Interviewer: The target is a YCII-related domain-containing protein from Sordariomycetes.

Target sequence: MATAPRSYEFVLVIPDKPGPEVRAKRLEVRPYHFSDMNPSLKDGWLKMGGGLLNEIPEDDNDANTYDFAGSIMVLVAESKEDAINKIKDDIYVRAGVWDLEKAQVYPFKKGFRFP

Starting nanobody, numbered sequentially along the chain: EVQLQASGGGLVQAGGSLRLSCAASGSGWSIVDAAWYRQSPGKERELVAKSYYKDKSYADSVKGRFTISNDAAKNTVDLQMNSLKPEDTAVYYCNAVFVRQDGVQIEETEVWGQGTQVTVSS

Computed backbone of the complex, before any changes:
Amino acid sequence: MATAPRSYEFVLVIPDKPGPEVRAKRLEVRPYHFSDMNPSLKDGWLKMGGGLLNEIPEDDNDANTYDFAGSIMVLVAESKEDAINKIKDDIYVRAGVWDLEKAQVYPFKKGFRFP
Amino acid sequence: EVQLQASGGGLVQAGGSLRLSCAASGSGWSIVDAAWYRQSPGKERELVAKSYYKDKSYADSVKGRFTISNDAAKNTVDLQMNSLKPEDTAVYYCNAVFVRQDGVQIEETEVWGQGTQVTVSS
């Protein structure tokens, strides 16, 4: 109902659906996910993205070997619902990788990020 | 550093078929958007088919006869051309957008392959 909706940063913790077939699908479609993120980065609403891992990898040089648990996204949205709407059409959702029903979404007050 | 190599062209009788293949070279790069274009003598280069994951689109002149497909494992984009007509005679070019993660950066670049000649005799 507001004529000038309030924007805020949100953190989303999005688990992958279970199973080895989902892990394989994530790897298959990962390049499309990266390509989709570029316009959002240029438009400024996607602030950070990364993979969540179940364990620290033994070889941190090959992401194809990581034990992915899901993703973390930090983005600008007008509400938790809007934050979900911004990512609901991502290839990871379309291909059945992300479990959006289990996503945790919080307004996020940024503090600091060291190099 | 990343290159596209188109192949599969040749001479074929009208009503025949050809399969064009476009293969990516370069370590660590993945094809995400792919297209086939063609250029007939005396005409502008025209879009024939596009692919993004499972989303495909085609020029009206080839719809139902041509099929674009991509194989992420092989890093290839193919164009199956059936029911070929003399007006399909052209040099065919593949084009793709490639992505690679370099640390925290997402690298994205567009590359054109060299053309491959398709000649359909009546």

Designer: Every structure and outcome here comes from computed predictions of the interface, with no affinity measured.

Interviewer: What does Y52R do in the binder's CDR2?

Designer: It is predicted to bind better, and becomes the parent. The tyrosine packs against target Y32 and hydrogen-bonds to its backbone and to D36. Arginine keeps the packing, gives up the backbone bond, hydrogen-bonds to S35 and forms a salt bridge with D36. That charge pairing plausibly helps. Elsewhere, binder Y53, V99 and I106 gain contacts, while binder D55 loses its salt bridge to target R94.

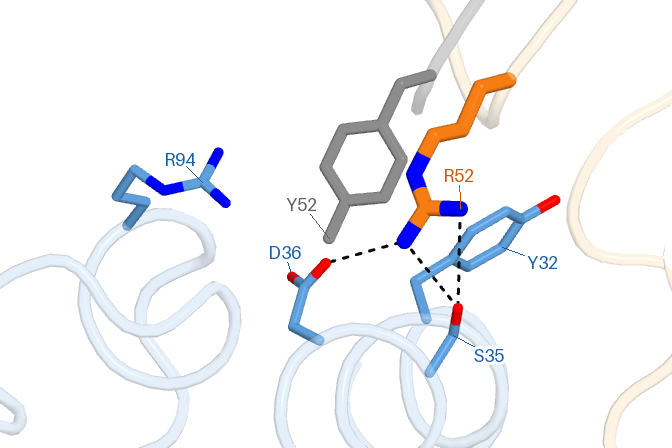
Y52R beside target Y32, S35, D36 and R94, with the old side chain gray, the new one orange and target residues blue. In every panel, a dashed line is a polar contact in that particular model; only those that persist from model to model count as bonds in the text.

Interviewer: And V32L, in CDR1?

Designer: This design ranks lower, so valine stays. Both side chains rest against target P31, Y32 and S35, but binder V99 now loses touch with target F34. Leucine's extra length may nudge the neighboring loop out of place.

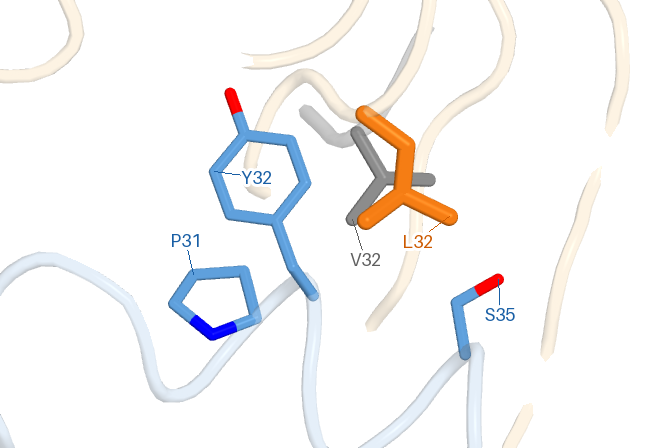
V32L with target P31, Y32 and S35.

Interviewer: What happens with Y53A, back in CDR2?

Designer: Computed binding goes down sharply. The parent's tyrosine lies against target E28, V29, Y32 and I91, and hydrogen-bonds to E28. With alanine, the binder cannot be placed reliably on the target. I infer that the ring anchors this largely hydrophobic patch, which a methyl group cannot cover.

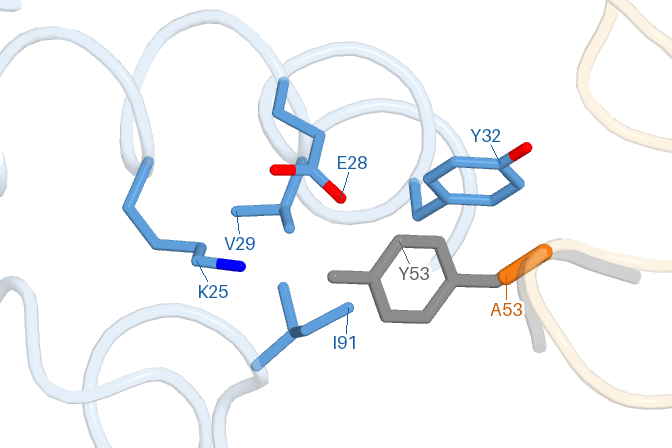
Y53A with target K25, E28, V29, Y32 and I91.

Interviewer: How about Y53R?

Designer: It scores below the parent. Of tyrosine's partners, arginine retains only target Y32, and it brings a positive charge near target K25. Binder I106 also parts from target L41. Length alone seems a poor substitute for the ring, so tyrosine remains.

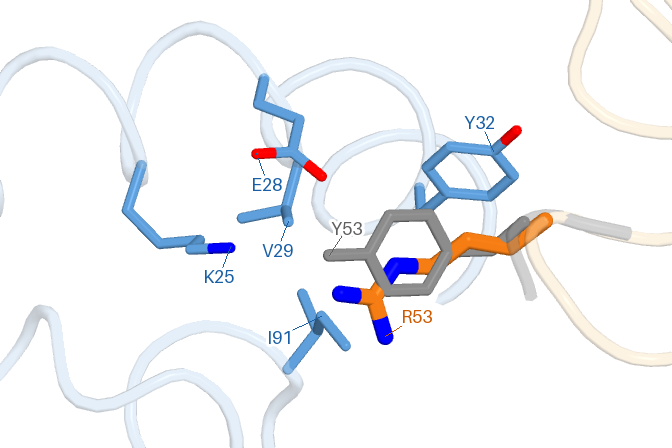
Y53R with target K25, E28, V29, Y32 and I91.

Interviewer: What comes of V104G, in CDR3?

Designer: It ranks higher and is carried forward. Neither residue touches the target consistently, and binder Q101 loses its hydrogen bond to target R30 while binder I106 leaves target L41. The contacts don't explain the gain. Glycine might let the loop turn more easily.

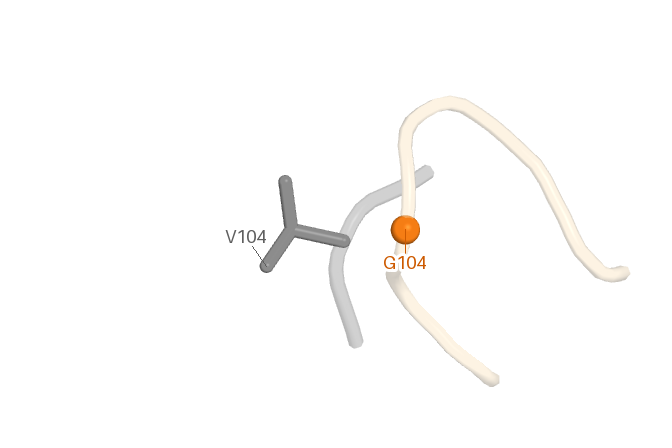
V104G, with no target residue close enough to draw.

Interviewer: And E110D, farther along that loop?

Designer: Computed binding is about the same, so the parent stands. The mutation shortens an acidic side chain that has no lasting target contact either way. Binder I106 regains target L41, without apparent benefit.

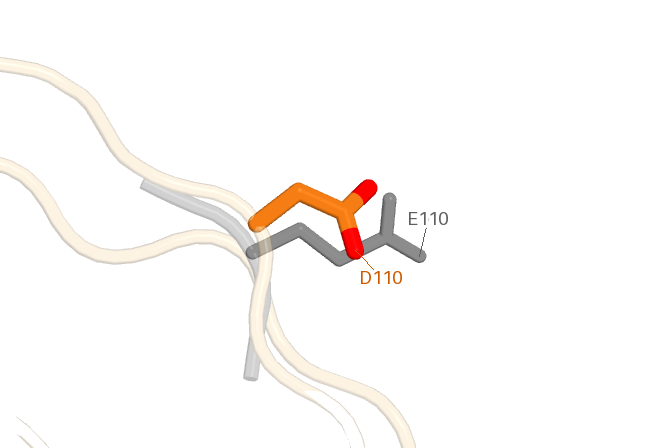
E110D, with no target residue in range.

Interviewer: How does V32F fare?

Designer: It is predicted to bind far worse. Phenylalanine still meets target P31, Y32 and S35, and adds a backbone hydrogen bond with Y32, but the whole binder shifts. Its Q101 trades target F34 for L27, R30 and P31, its S30 leaves P31, and its E108 loses the bond to S35. The ring probably needs more room than this site allows.

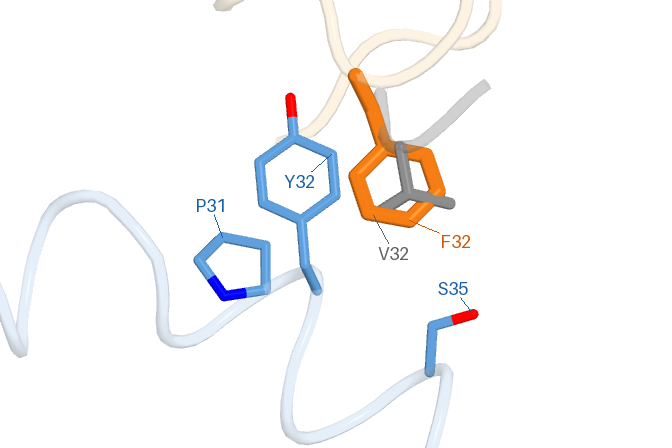
V32F with target P31, Y32 and S35.

Interviewer: What about V32F, R52N, V99Y and Q101F together?

Designer: The design scores far below the parent, and no dependable binding arrangement emerges. In the parent, these positions cover target P31, Y32, F34, S35 and D36. The mutations add three bulky rings and remove the charge that pairs with D36. V32F is damaging alone, so the other three cannot be judged separately.

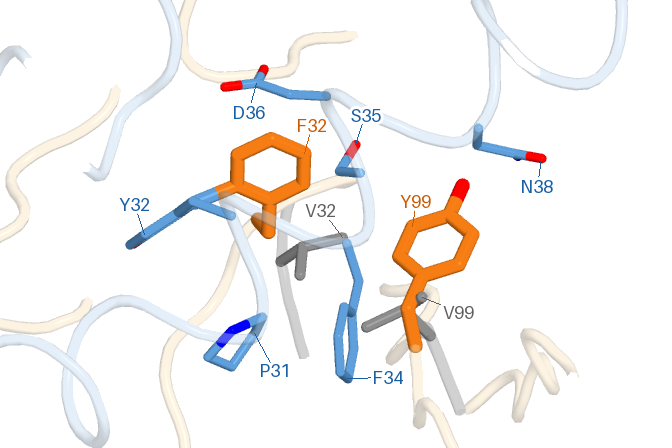
V32F and V99Y with target P31, Y32, F34, S35, D36 and N38.

Interviewer: What does F98L do in CDR3?

Designer: It ranks level with the parent and isn't kept. Neither side chain engages the target consistently, which suggests the interface doesn't need a ring here.

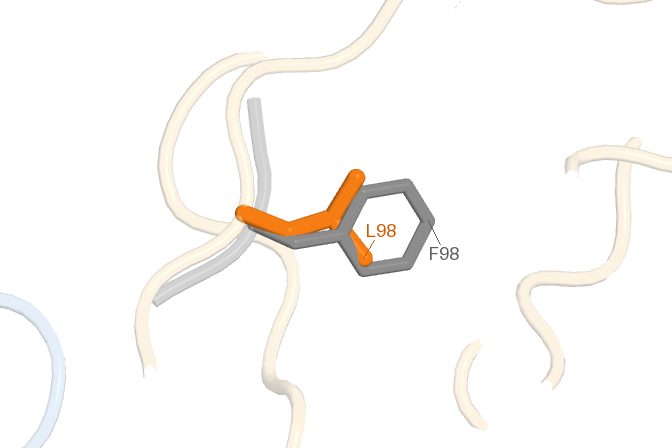
F98L, with no target residue near enough to show.

Interviewer: And D33T, F98L, D102V and Q105L combined?

Designer: Computed binding is essentially unchanged, as is the parent. Position 33 is in CDR1 and the rest are in CDR3, all without stable target contacts before or after. Removing two negative charges and adding hydrophobic groups finds no new partner.

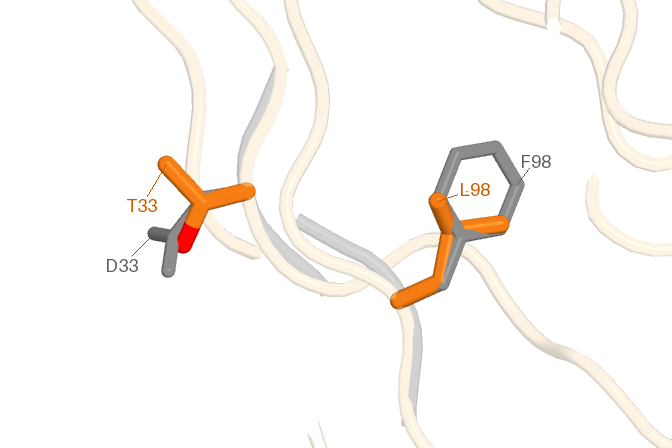
D33T and F98L, with no target residue in range.

Interviewer: What is the result for V32M?

Designer: It ranks far lower. Valine's fit against target P31, Y32 and S35 gives way to a complex too uncertain to read. Methionine is flexible, yet it scores below valine as leucine and phenylalanine do, suggesting that this spot favors a compact side chain.

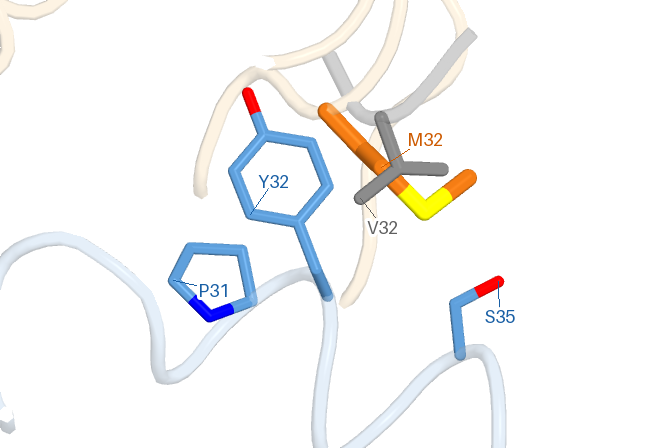
V32M with target P31, Y32 and S35.

Interviewer: How does K54W, in CDR2, compare?

Designer: It scores about the same, so lysine stays. Tryptophan removes a positive charge near target K25 and lies against target R94 and A95. Binder Y53 gains a hydrogen bond to K25, and binder D55 recovers its salt bridge with R94. These look favorable, and the contacts leave the lack of gain unexplained.

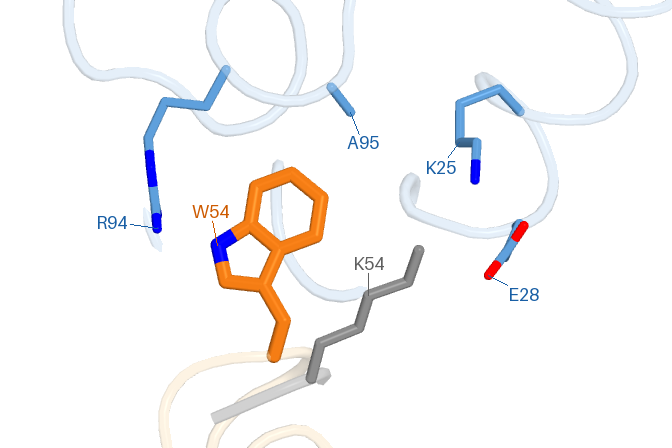
K54W with target K25, E28, R94 and A95.

Interviewer: And K54P, Q101T, D102L and G104V together?

Designer: Computed binding goes down a long way. Proline touches target R94, the binder's D55 salt bridge returns, threonine keeps glutamine's contact with target F34, and positions 102 and 104 remain out of contact. However, binder Y53 loses both its packing and its hydrogen bond with target E28. Proline may distort CDR2, and G104V undoes an earlier gain, but no single cause is isolated.

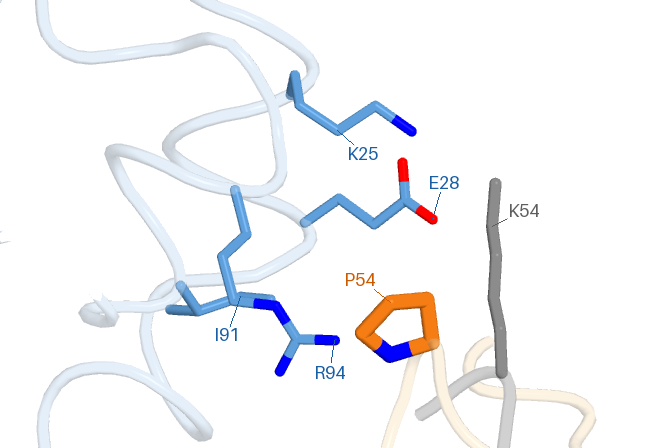
K54P with target K25, E28, I91 and R94.

Interviewer: What about D33T, D102R, T109V and E110D?

Designer: This design is predicted to bind better and becomes the parent. None of these positions, one in CDR1 and three in CDR3, holds a target contact before or after, though binder V99 now also reaches target S35. Loop shape or reduced negative charge could contribute. E110D alone made little difference, and the credit belongs to the set.

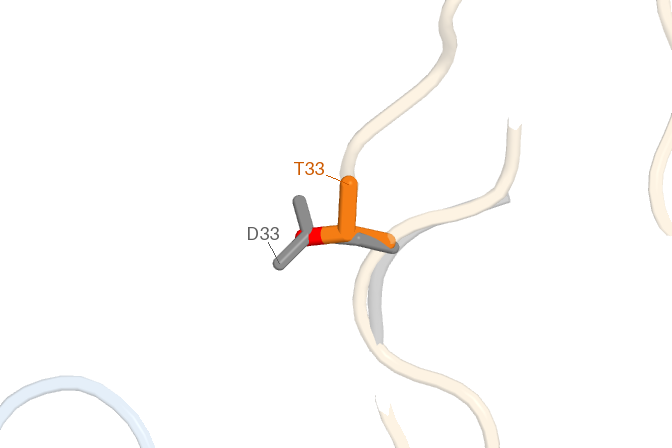
D33T, with no target residue close enough to draw.

Interviewer: What does Q101D do in CDR3?

Designer: It scores far below the parent. Aspartate touches target F34, as glutamine does, and adds a salt bridge with target R30, but binder V99 loses F34. The new pairing may pull the loop away from its hydrophobic packing, or a charge may be costly beside that ring. Glutamine stays.

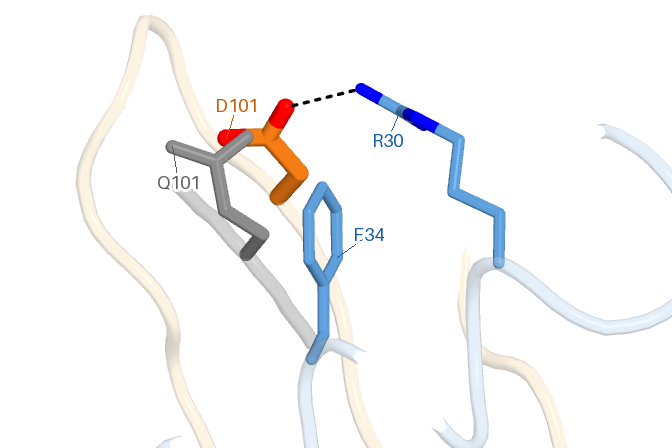
Q101D with target R30 and F34.

Interviewer: And I106F, in the same loop?

Designer: It is predicted to bind much worse. Isoleucine nestles against target F34, M37 and N38, while phenylalanine keeps F34 and N38 but swaps M37 for S35. Binder Q101 regains its bond to target R30, and binder V99 again loses F34. The rigid ring probably disturbs how the loop wraps around F34.

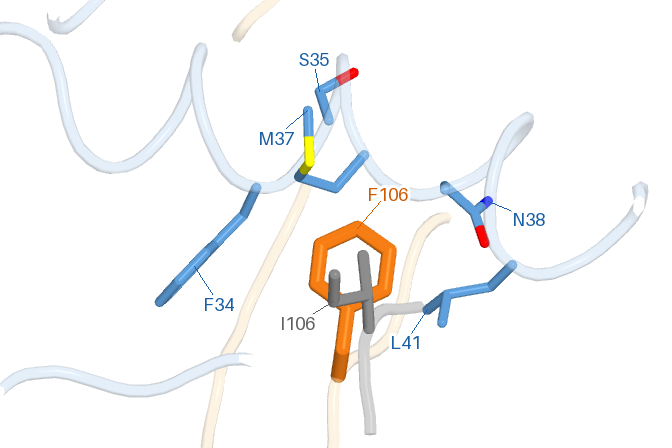
I106F with target F34, S35, M37, N38 and L41.

Interviewer: Which design is best overall?

Designer: The one carrying D33T, Y52R, D102R, V104G, T109V and E110D. It ranks far higher than the start, with moderate confidence in its predicted interface.

Its sequence is: EVQLQASGGGLVQAGGSLRLSCAASGSGWSIVTAAWYRQSPGKERELVAKSRYKDKSYADSVKGRFTISNDAAKNTVDLQMNSLKPEDTAVYYCNAVFVRQRGGQIEEVDVWGQGTQVTVSS

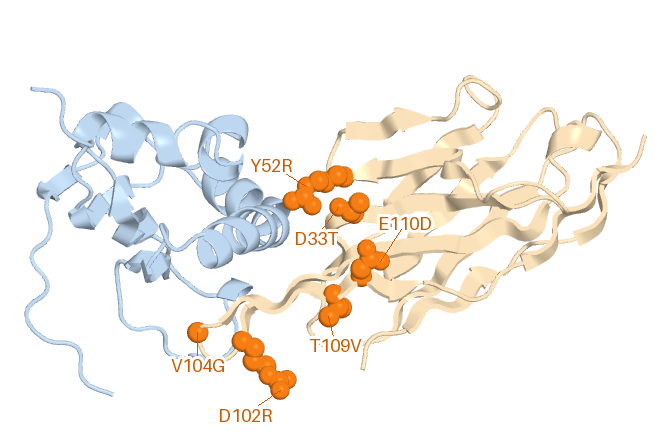
The final complex, with the target pale blue, the binder pale orange and side chains that differ from the start as orange spheres.

Interviewer: What does this target want from a binder?

Designer: The predictions favor a close fit along its helical surface. That means a compact valine at binder position 32 against target P31, Y32 and S35, arginine at 52 to pair with target D36, and tyrosine at 53 over target E28, V29, Y32 and I91. In CDR3, they favor hydrophobic V99 and I106 with neutral Q101 around target F34, and glycine at 104. Binder S30 touches target P31 and binder E108 bonds to target S35, though neither is varied.

They argue against larger side chains at binder position 32, alanine or arginine at 53, aspartate at 101 and phenylalanine at 106. An added hydrogen bond or salt bridge is no guarantee of better computed binding, especially when the packing around target F34 suffers.